The target is an EFTu/EF1A C-terminal domain-containing protein from Hymenobacter, possibly shown here as a single domain. The binding site spans several β-strands and their neighboring loops.

Target sequence: MKNSETKRLELDFTCSLPEVRLRPGLRTSVWAEDAPEYCTPCEFQQVAGSSAPVRVKVVVLDPDDRITERYVHATFYFGHPGRIVGYGQLVALVGEED

Starting sequence of the 79-residue minibinder: NPPTVPEIVGNLNYAAAKGEEEEYLKEAKEFLKGEEDAEEFIKDLKGLIKYLPKGSKARKKLEKILKELEEYLKEVKSQ

The predicted pose of the binder on its target:
Amino acid sequence: MKNSETKRLELDFTCSLPEVRLRPGLRTSVWAEDAPEYCTPCEFQQVAGSSAPVRVKVVVLDPDDRITERYVHATFYFGHPGRIVGYGQLVALVGEED
Amino acid sequence: NPPTVPEIVGNLNYAAAKGEEEEYLKEAKEFLKGEEDAEEFIKDLKGLIKYLPKGSKARKKLEKILKELEEYLKEVKSQ
């Protein structure tokens, strides 16, 4: 039995690295502003809009259940600290979708 | 529409976490063979690895991948 668990995050996202294409299937890493040492892989699933901030849905690998409802409205950074891809505020943890 | 350095590094990281790294390792090698951005790619991958939890399976996999890509880059440059 694999020990991985995913979370689905809905965020208002701003892409800050112009060479990165913001689209479904974009893969990068993410961390909460207060916990940069816990950088974890993620994949963008939905991108709704054309001007920042863009509403996105992102699947995040969170096997240790570190991302909880307490992070709603918190800032998350994407990429890694040496190369930020973008940032956003968490709007909601959303349920599993097909 | 070739992938950029952050995109390739992100693909490797996600794939390593899911056990799917072999296909993306091929993509990374094709990228290294083709371009001047090879050193930036290696640097970016090193930067990401530094911030992954020490001792984690994902970090160990990416450290192994990094060594393989560095060896590949040496081979490509020697031609």

All structures and binding outcomes here are computational estimates, and none has been measured. Every mutation is in the binder. Each variant is compared with the baseline, the best design so far, and its mutations carry forward only if it becomes the new baseline.

## Variant 1: position 51

What does Y51F do in helix 3, where the tyrosine rests against target P81?

The predicted effect is strongly positive, and this becomes the baseline. F51 keeps P81 and adds target W31, P36, C39 and H80. Without the hydroxyl, the ring probably settles more easily into this largely nonpolar patch.

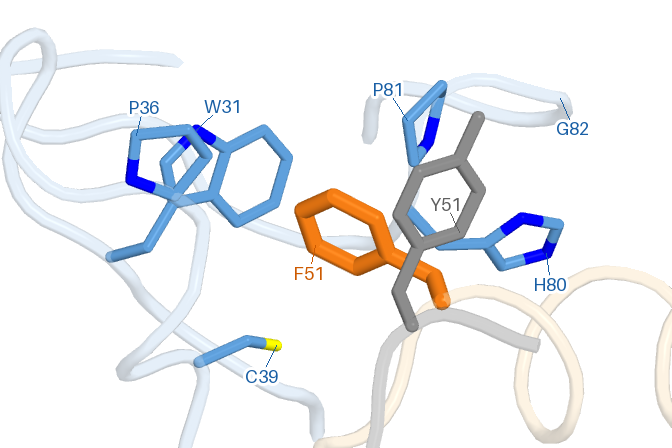
Y51F near target W31, P36, C39, H80 and P81, with the old side chain gray, the new one orange and target residues blue. In every panel, a dashed line is a polar contact in that particular model; the text follows the consensus of the predictions, so the two can differ.

## Variant 2: positions 6 and 13

In helix 1, P6 touches target L17, E19, V20 and R83, while N13 hydrogen-bonds to target S29 and touches P41. What follows from P6L+N13F?

The pair is computed to be favorable and joins the baseline. L6 meets target V20, R83 and V85, and F13 covers S29, T40 and P41. Contacts also shift around the binder's N-terminus. Added nonpolar contact may outweigh the lost hydrogen bond, though neither mutation can be credited alone.

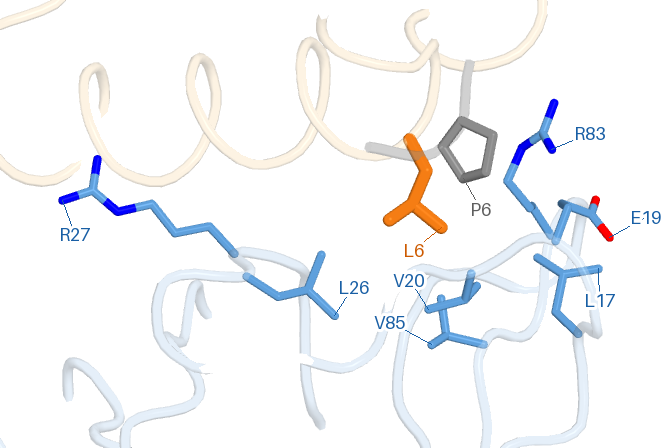
P6L with target L17, E19, V20, R83 and V85.

## Variant 3: position 44

D44 in helix 3 hydrogen-bonds to target H80 and forms a salt bridge with R83. How does D44E compare?

Its predicted effect is negative. E44 keeps the salt bridge but loses the hydrogen bonds, and binder L48 and F51 also lose touch with H80. The shorter acid seems better sized to engage both partners.

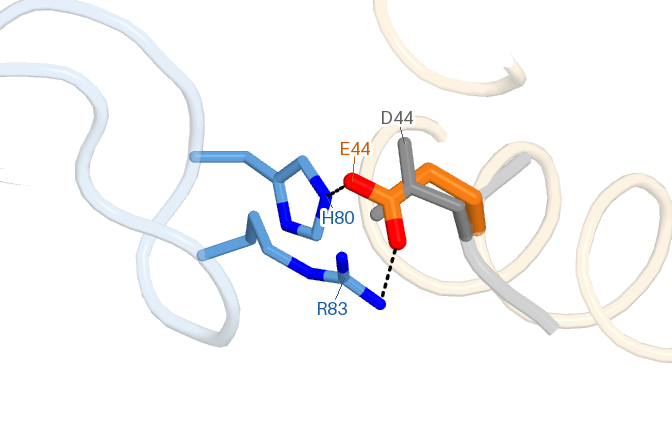
D44E beside target H80 and R83.

## Variant 4: position 51

F51 lies against target W31, P36, C39, H80 and P81. What happens with F51V?

The change is computed to be strongly unfavorable. Of those partners V51 retains only P81, and binder L48 and L52 lose contacts too. Valine is nonpolar but apparently too short to span the patch.

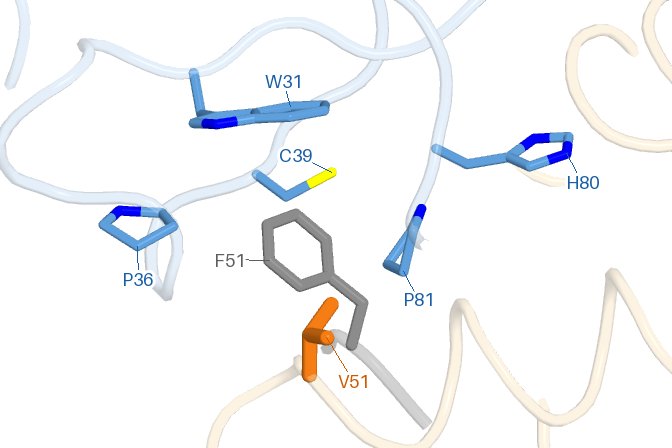
F51V with target W31, P36, C39, H80 and P81.

## Variant 5: positions 14 and 18

In helix 1, Y14 contacts target R27, P41, C42, E43 and L61, while K18 only grazes L61. What does Y14W+K18F bring?

Predicted binding is about the same, so the baseline stays. W14 keeps the tyrosine's partners except L61, which F18 now covers. The rings may simply share out the same surface, or their effects may cancel.

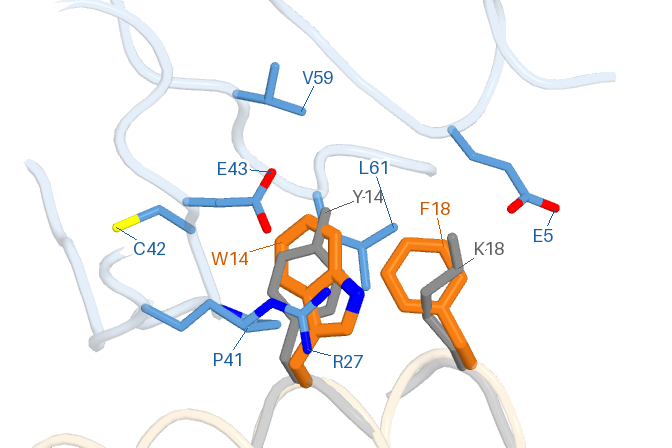
Y14W+K18F near target R27, P41, C42, E43 and L61.

## Variant 6: position 48

L48 in helix 3 leans on target H80. What is the effect of L48S?

The predicted effect is strongly negative, and the binder can no longer be placed reliably on the target. Small, polar serine probably removes support for H80 and may loosen the binder's own helical packing.

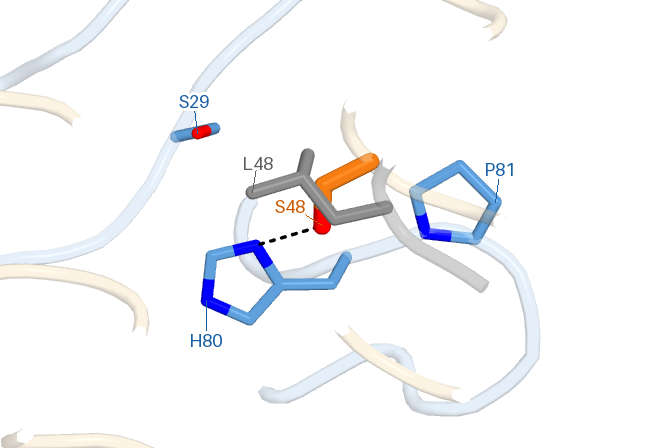
L48S near target S29, H80 and P81.

## Variant 7: position 14

How does Y14Q fare, given that the tyrosine spans target R27, P41, C42, E43 and L61?

It is computed to be highly unfavorable. Q14 keeps R27 and P41 and touches target M1, but gives up C42, E43 and L61. A flexible amide seems a poor substitute for a broad aromatic face.

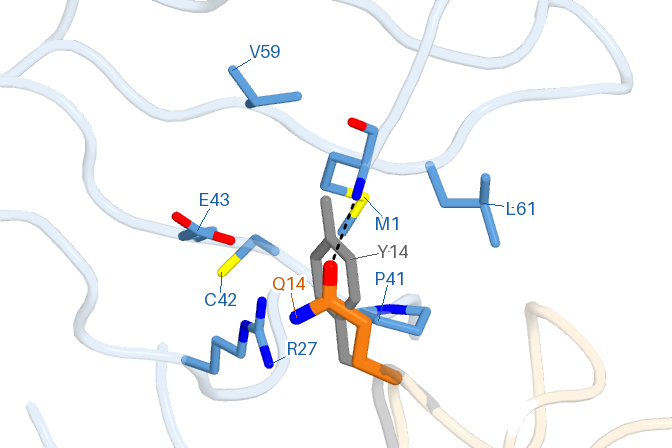
Y14Q with target M1, R27, P41, C42, E43 and L61.

## Variant 8: position 13

F13 covers target S29, T40 and P41. What does the added hydroxyl of F13Y do?

The predicted effect is neutral, and F13 stays. Y13 keeps those contacts and hydrogen-bonds to the backbone of target C39, while binder L52 and P53 lose contact with target C39 and E37, respectively. The gain and losses may offset each other.

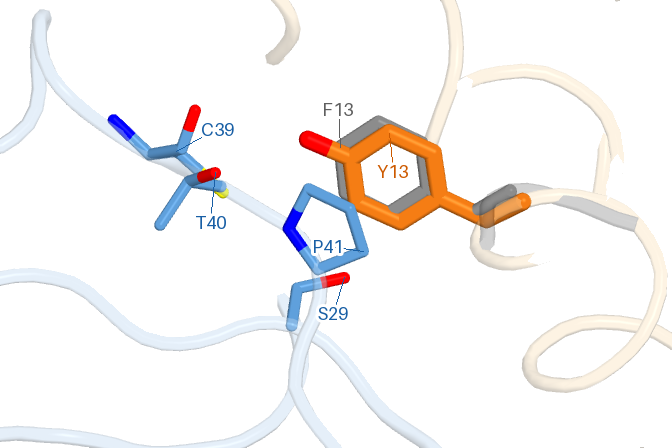
F13Y beside target S29, C39, T40 and P41.

## Variant 9: positions 17 and 53

A17 in helix 1 touches target P41, and P53, in a binder loop, touches target E37. What comes of A17F+P53G?

Together they are computed to be unfavorable. F17 extends from P41 to target L61 and P63, while G53 hardly reaches E37. Glycine may loosen the loop, or the new ring may fit awkwardly, and the pair cannot tell us which.

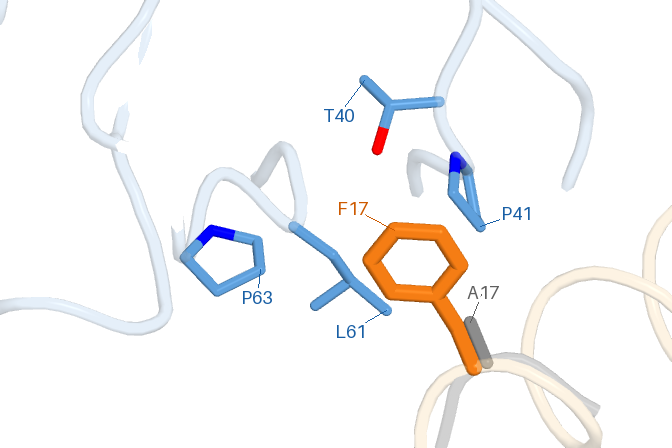
A17F with target T40, P41, L61 and P63.

## Variant 10: positions 10, 14 and 58

G10 in helix 1 only brushes target R27 and T28, Y14 spans target R27, P41, C42, E43 and L61, and A58 in helix 4 has no lasting partner. What does G10F+Y14W+A58R do?

The predicted effect is positive, and all three enter the baseline. F10 contacts target R27, T28, S29, G79, H80 and V85, W14 keeps the tyrosine's partners, and R58 hydrogen-bonds to target T40. Filling the space over glycine is a plausible contribution, but no mutation is isolated here.

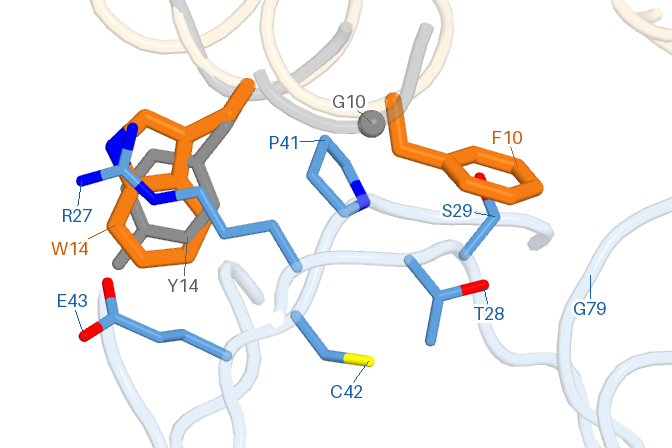
G10F and Y14W with target R27, T28, S29, P41, C42, E43 and G79.

## Variant 11: positions 18 and 48

K18 now rests on target L61, and L48 on target H80. How does K18M+L48F turn out?

This pair is computed to be strongly unfavorable. M18 keeps L61, and F48 adds target S29 and C39, but binder E7, W14 and D44 each lose a contact. The larger ring may crowd the interface, though losing the lysine could also be responsible.

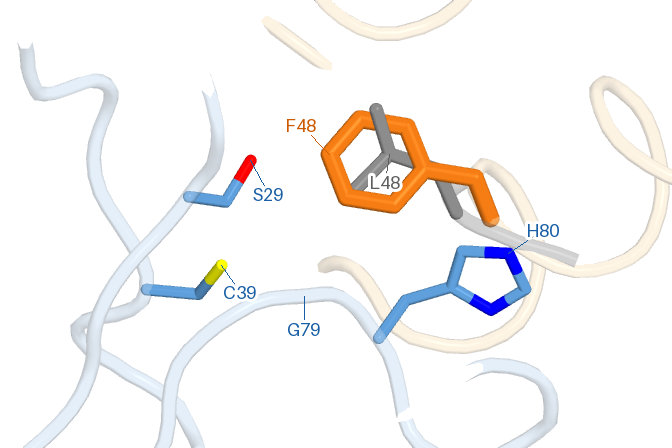
L48F near target S29, C39, G79 and H80.

## Variant 12: position 18

What about K18Y, which replaces only the lysine lying against target L61?

The predicted effect is large and negative. Y18 still touches L61, and binder F10 loses target V85, which hardly explains so large a drop. Ring size alone is a doubtful explanation, since K18F was part of a neutral pair on an earlier baseline.

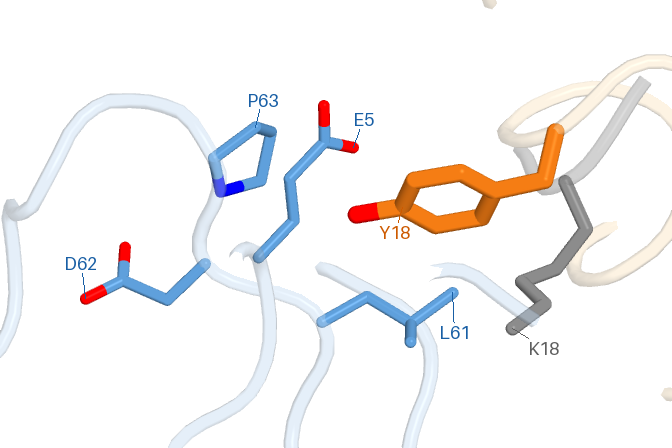
K18Y with target E5, L61, D62 and P63.

## Variant 13: positions 7 and 51

E7 in helix 1 forms a salt bridge with target R23 and touches L26, while F51 contacts target W31, P36, C39 and P81. What does E7L+F51M change?

The combination is computed to be unfavorable. L7 keeps L26 but cannot form the salt bridge. M51 retains the ring's partners and adds target H80, from which binder F10 and L48 disengage. The cost could come from the lost charge, the more flexible methionine, or both.

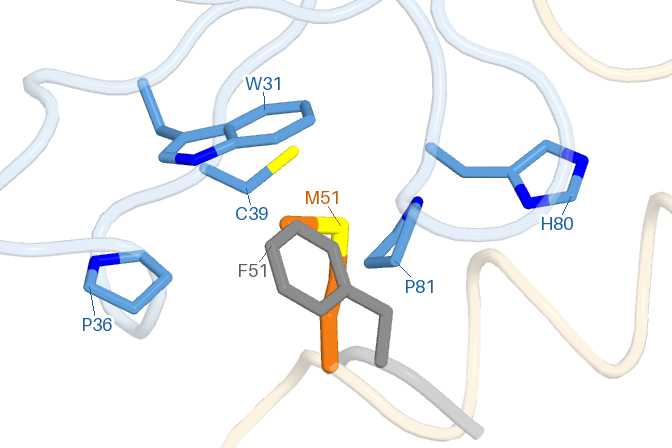
F51M with target W31, P36, C39, H80 and P81.

## Variant 14: positions 14, 40 and 52

W14 spans target R27, P41, C42, E43 and L61, E40 in helix 3 pairs with target R83, and loop residue L52 touches target C39. What results from W14V+E40T+L52M?

The predicted effect is strongly negative, with no dependable binding arrangement. Removing a large ring and a salt bridge together is a likely cause, though each mutation's share is unknown.

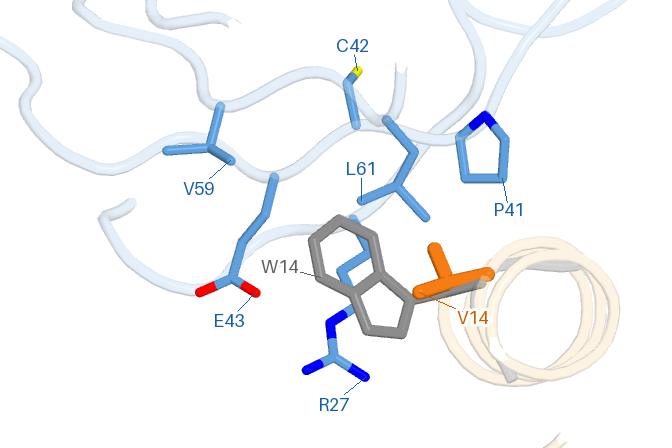
W14V laid onto the earlier design's pose, near target R27, P41, C42, E43 and L61.

## Variant 15: position 13

F13 now contacts target S29, C39, T40 and P41. Where does F13S lead?

It is computed to be very unfavorable. S13 only skims S29 and P41, and binder R58 shifts from target T40 to C39 and P41. Serine probably leaves bare a surface that either phenylalanine or tyrosine can cover.

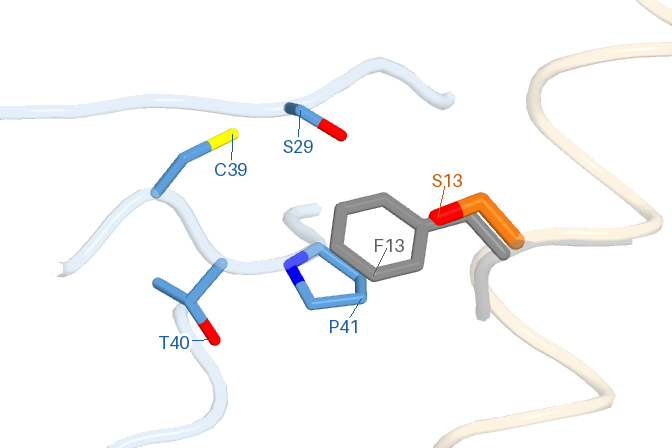
F13S beside target S29, C39, T40 and P41.

## Variant 16: positions 10 and 52

F10 sits among target R27, T28, S29, G79, H80 and V85, and L52 touches target C39. What is the result of F10M+L52W?

The predicted effect is sharply negative, and the binder's placement becomes uncertain. Methionine may not reproduce the ring's fit, or tryptophan may be too bulky for the loop position.

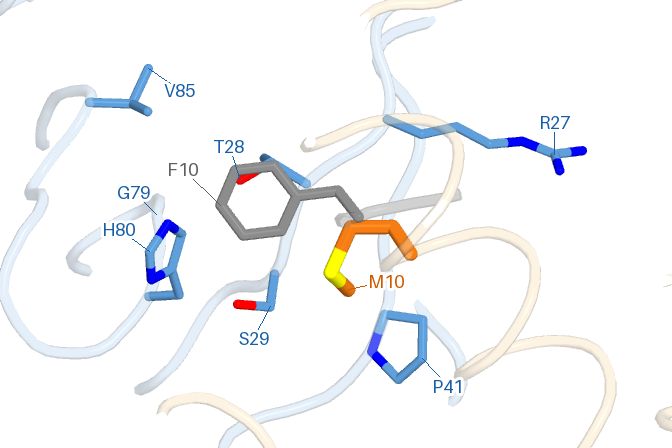
F10M with target R27, T28, S29, G79, H80 and V85.

## Variant 17: positions 6, 7 and 10

L6 touches target R83, E7 engages target R23 and L26, and F10 lies between the target's R27–S29 strand and H80 loop. How does L6F+E7D+F10L perform?

The trio is computed to be strongly unfavorable, and no trustworthy complex emerges. Losing the F10 ring again is suggestive, but added bulk at position 6 or a shorter acid at 7 could also be responsible.

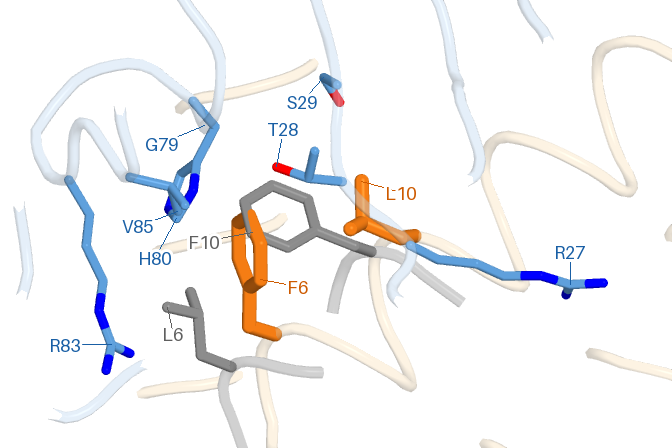
F10L and L6F near target R27, T28, S29, H80, R83 and V85.

## Variant 18: positions 13 and 17

F13 covers target S29, C39, T40 and P41, and A17 also touches P41. What does F13V+A17M do?

Its predicted effect is strongly negative. V13 scarcely reaches P41, M17 only grazes P41 and L61, and binder F10 loses target H80 and V85. This fits the cost of shrinking position 13 seen with F13S, although A17M may contribute.

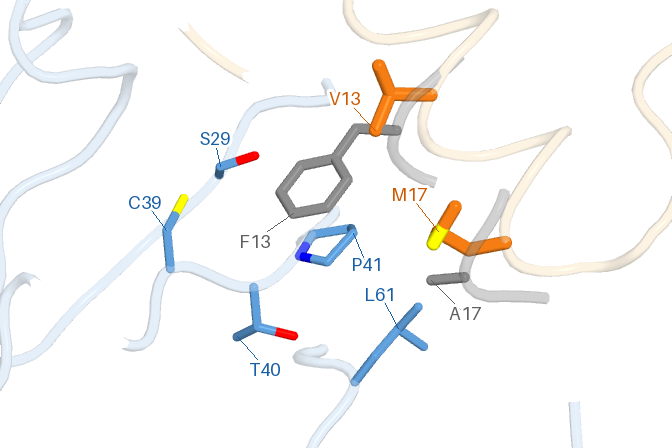
F13V+A17M with target S29, C39, T40, P41 and L61.

## Variant 19: position 14

W14 lies across target R27, P41, C42, E43 and L61. What happens with W14E?

The mutation is computed to be highly unfavorable, leaving the binding position unresolved. Glutamate could in principle pair with R27, but it removes the aromatic surface and brings negative charge near E43. As with Y14Q, the missing ring is a likely cause.

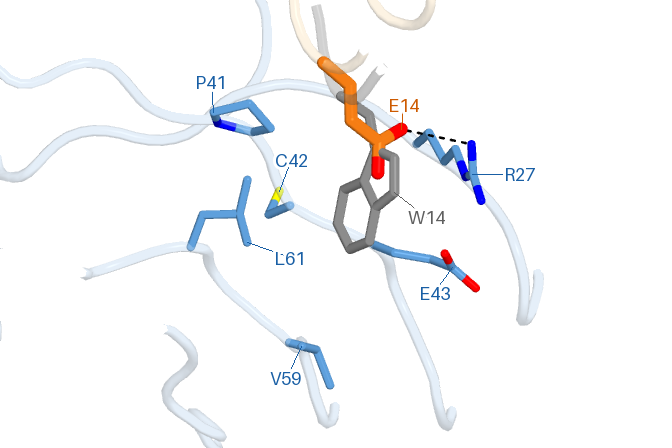
W14E near target R27, P41, C42, E43 and L61.

## The resulting design

The best design is variant 10, which carries P6L+G10F+N13F+Y14W+Y51F+A58R. Its predicted binding is far better than that of the start, and its interface is modelled with confidence.

Final sequence: NPPTVLEIVFNLFWAAAKGEEEEYLKEAKEFLKGEEDAEEFIKDLKGLIKFLPKGSKRRKKLEKILKELEEYLKEVKSQ

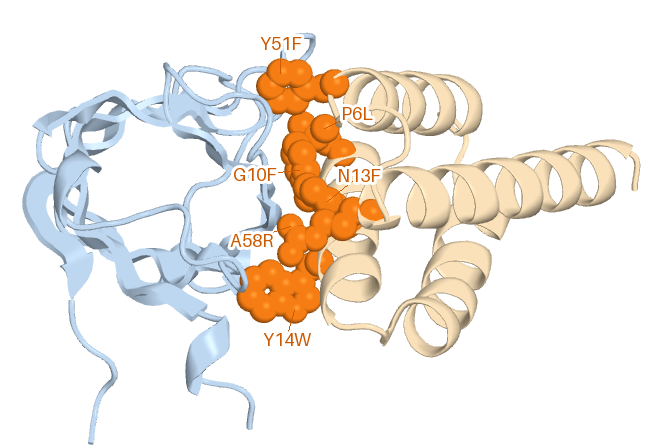
The final complex, with the target pale blue, the binder pale orange and side chains that differ from the start as orange spheres.

## What this target wants

The predictions favor an aromatic face on binder helix 1. Position 13 suits phenylalanine or tyrosine over target S29, T40 and P41, and position 14 suits tryptophan or tyrosine across target R27, P41, C42, E43 and L61. Phenylalanine at 10 bridges the target's R27–S29 strand and H80 loop, though it was only ever changed alongside other positions.

On helix 3, they favor phenylalanine at 51 against target W31, P36, C39 and P81, leucine at 48 against H80, and aspartate at 44 between H80 and R83. Binder E7 and E40 add salt bridges to target R23 and R83, and R58 a hydrogen bond to target T40, but their individual value is untested.

The predictions argue against small side chains at 13, glutamine or glutamate at 14, tyrosine at 18, the longer acid at 44, serine at 48, and valine or tyrosine at 51. They also give no support to adding bulk everywhere, since variants with phenylalanine at 17 or 48 touch more of the target at those positions yet are computed to be unfavorable.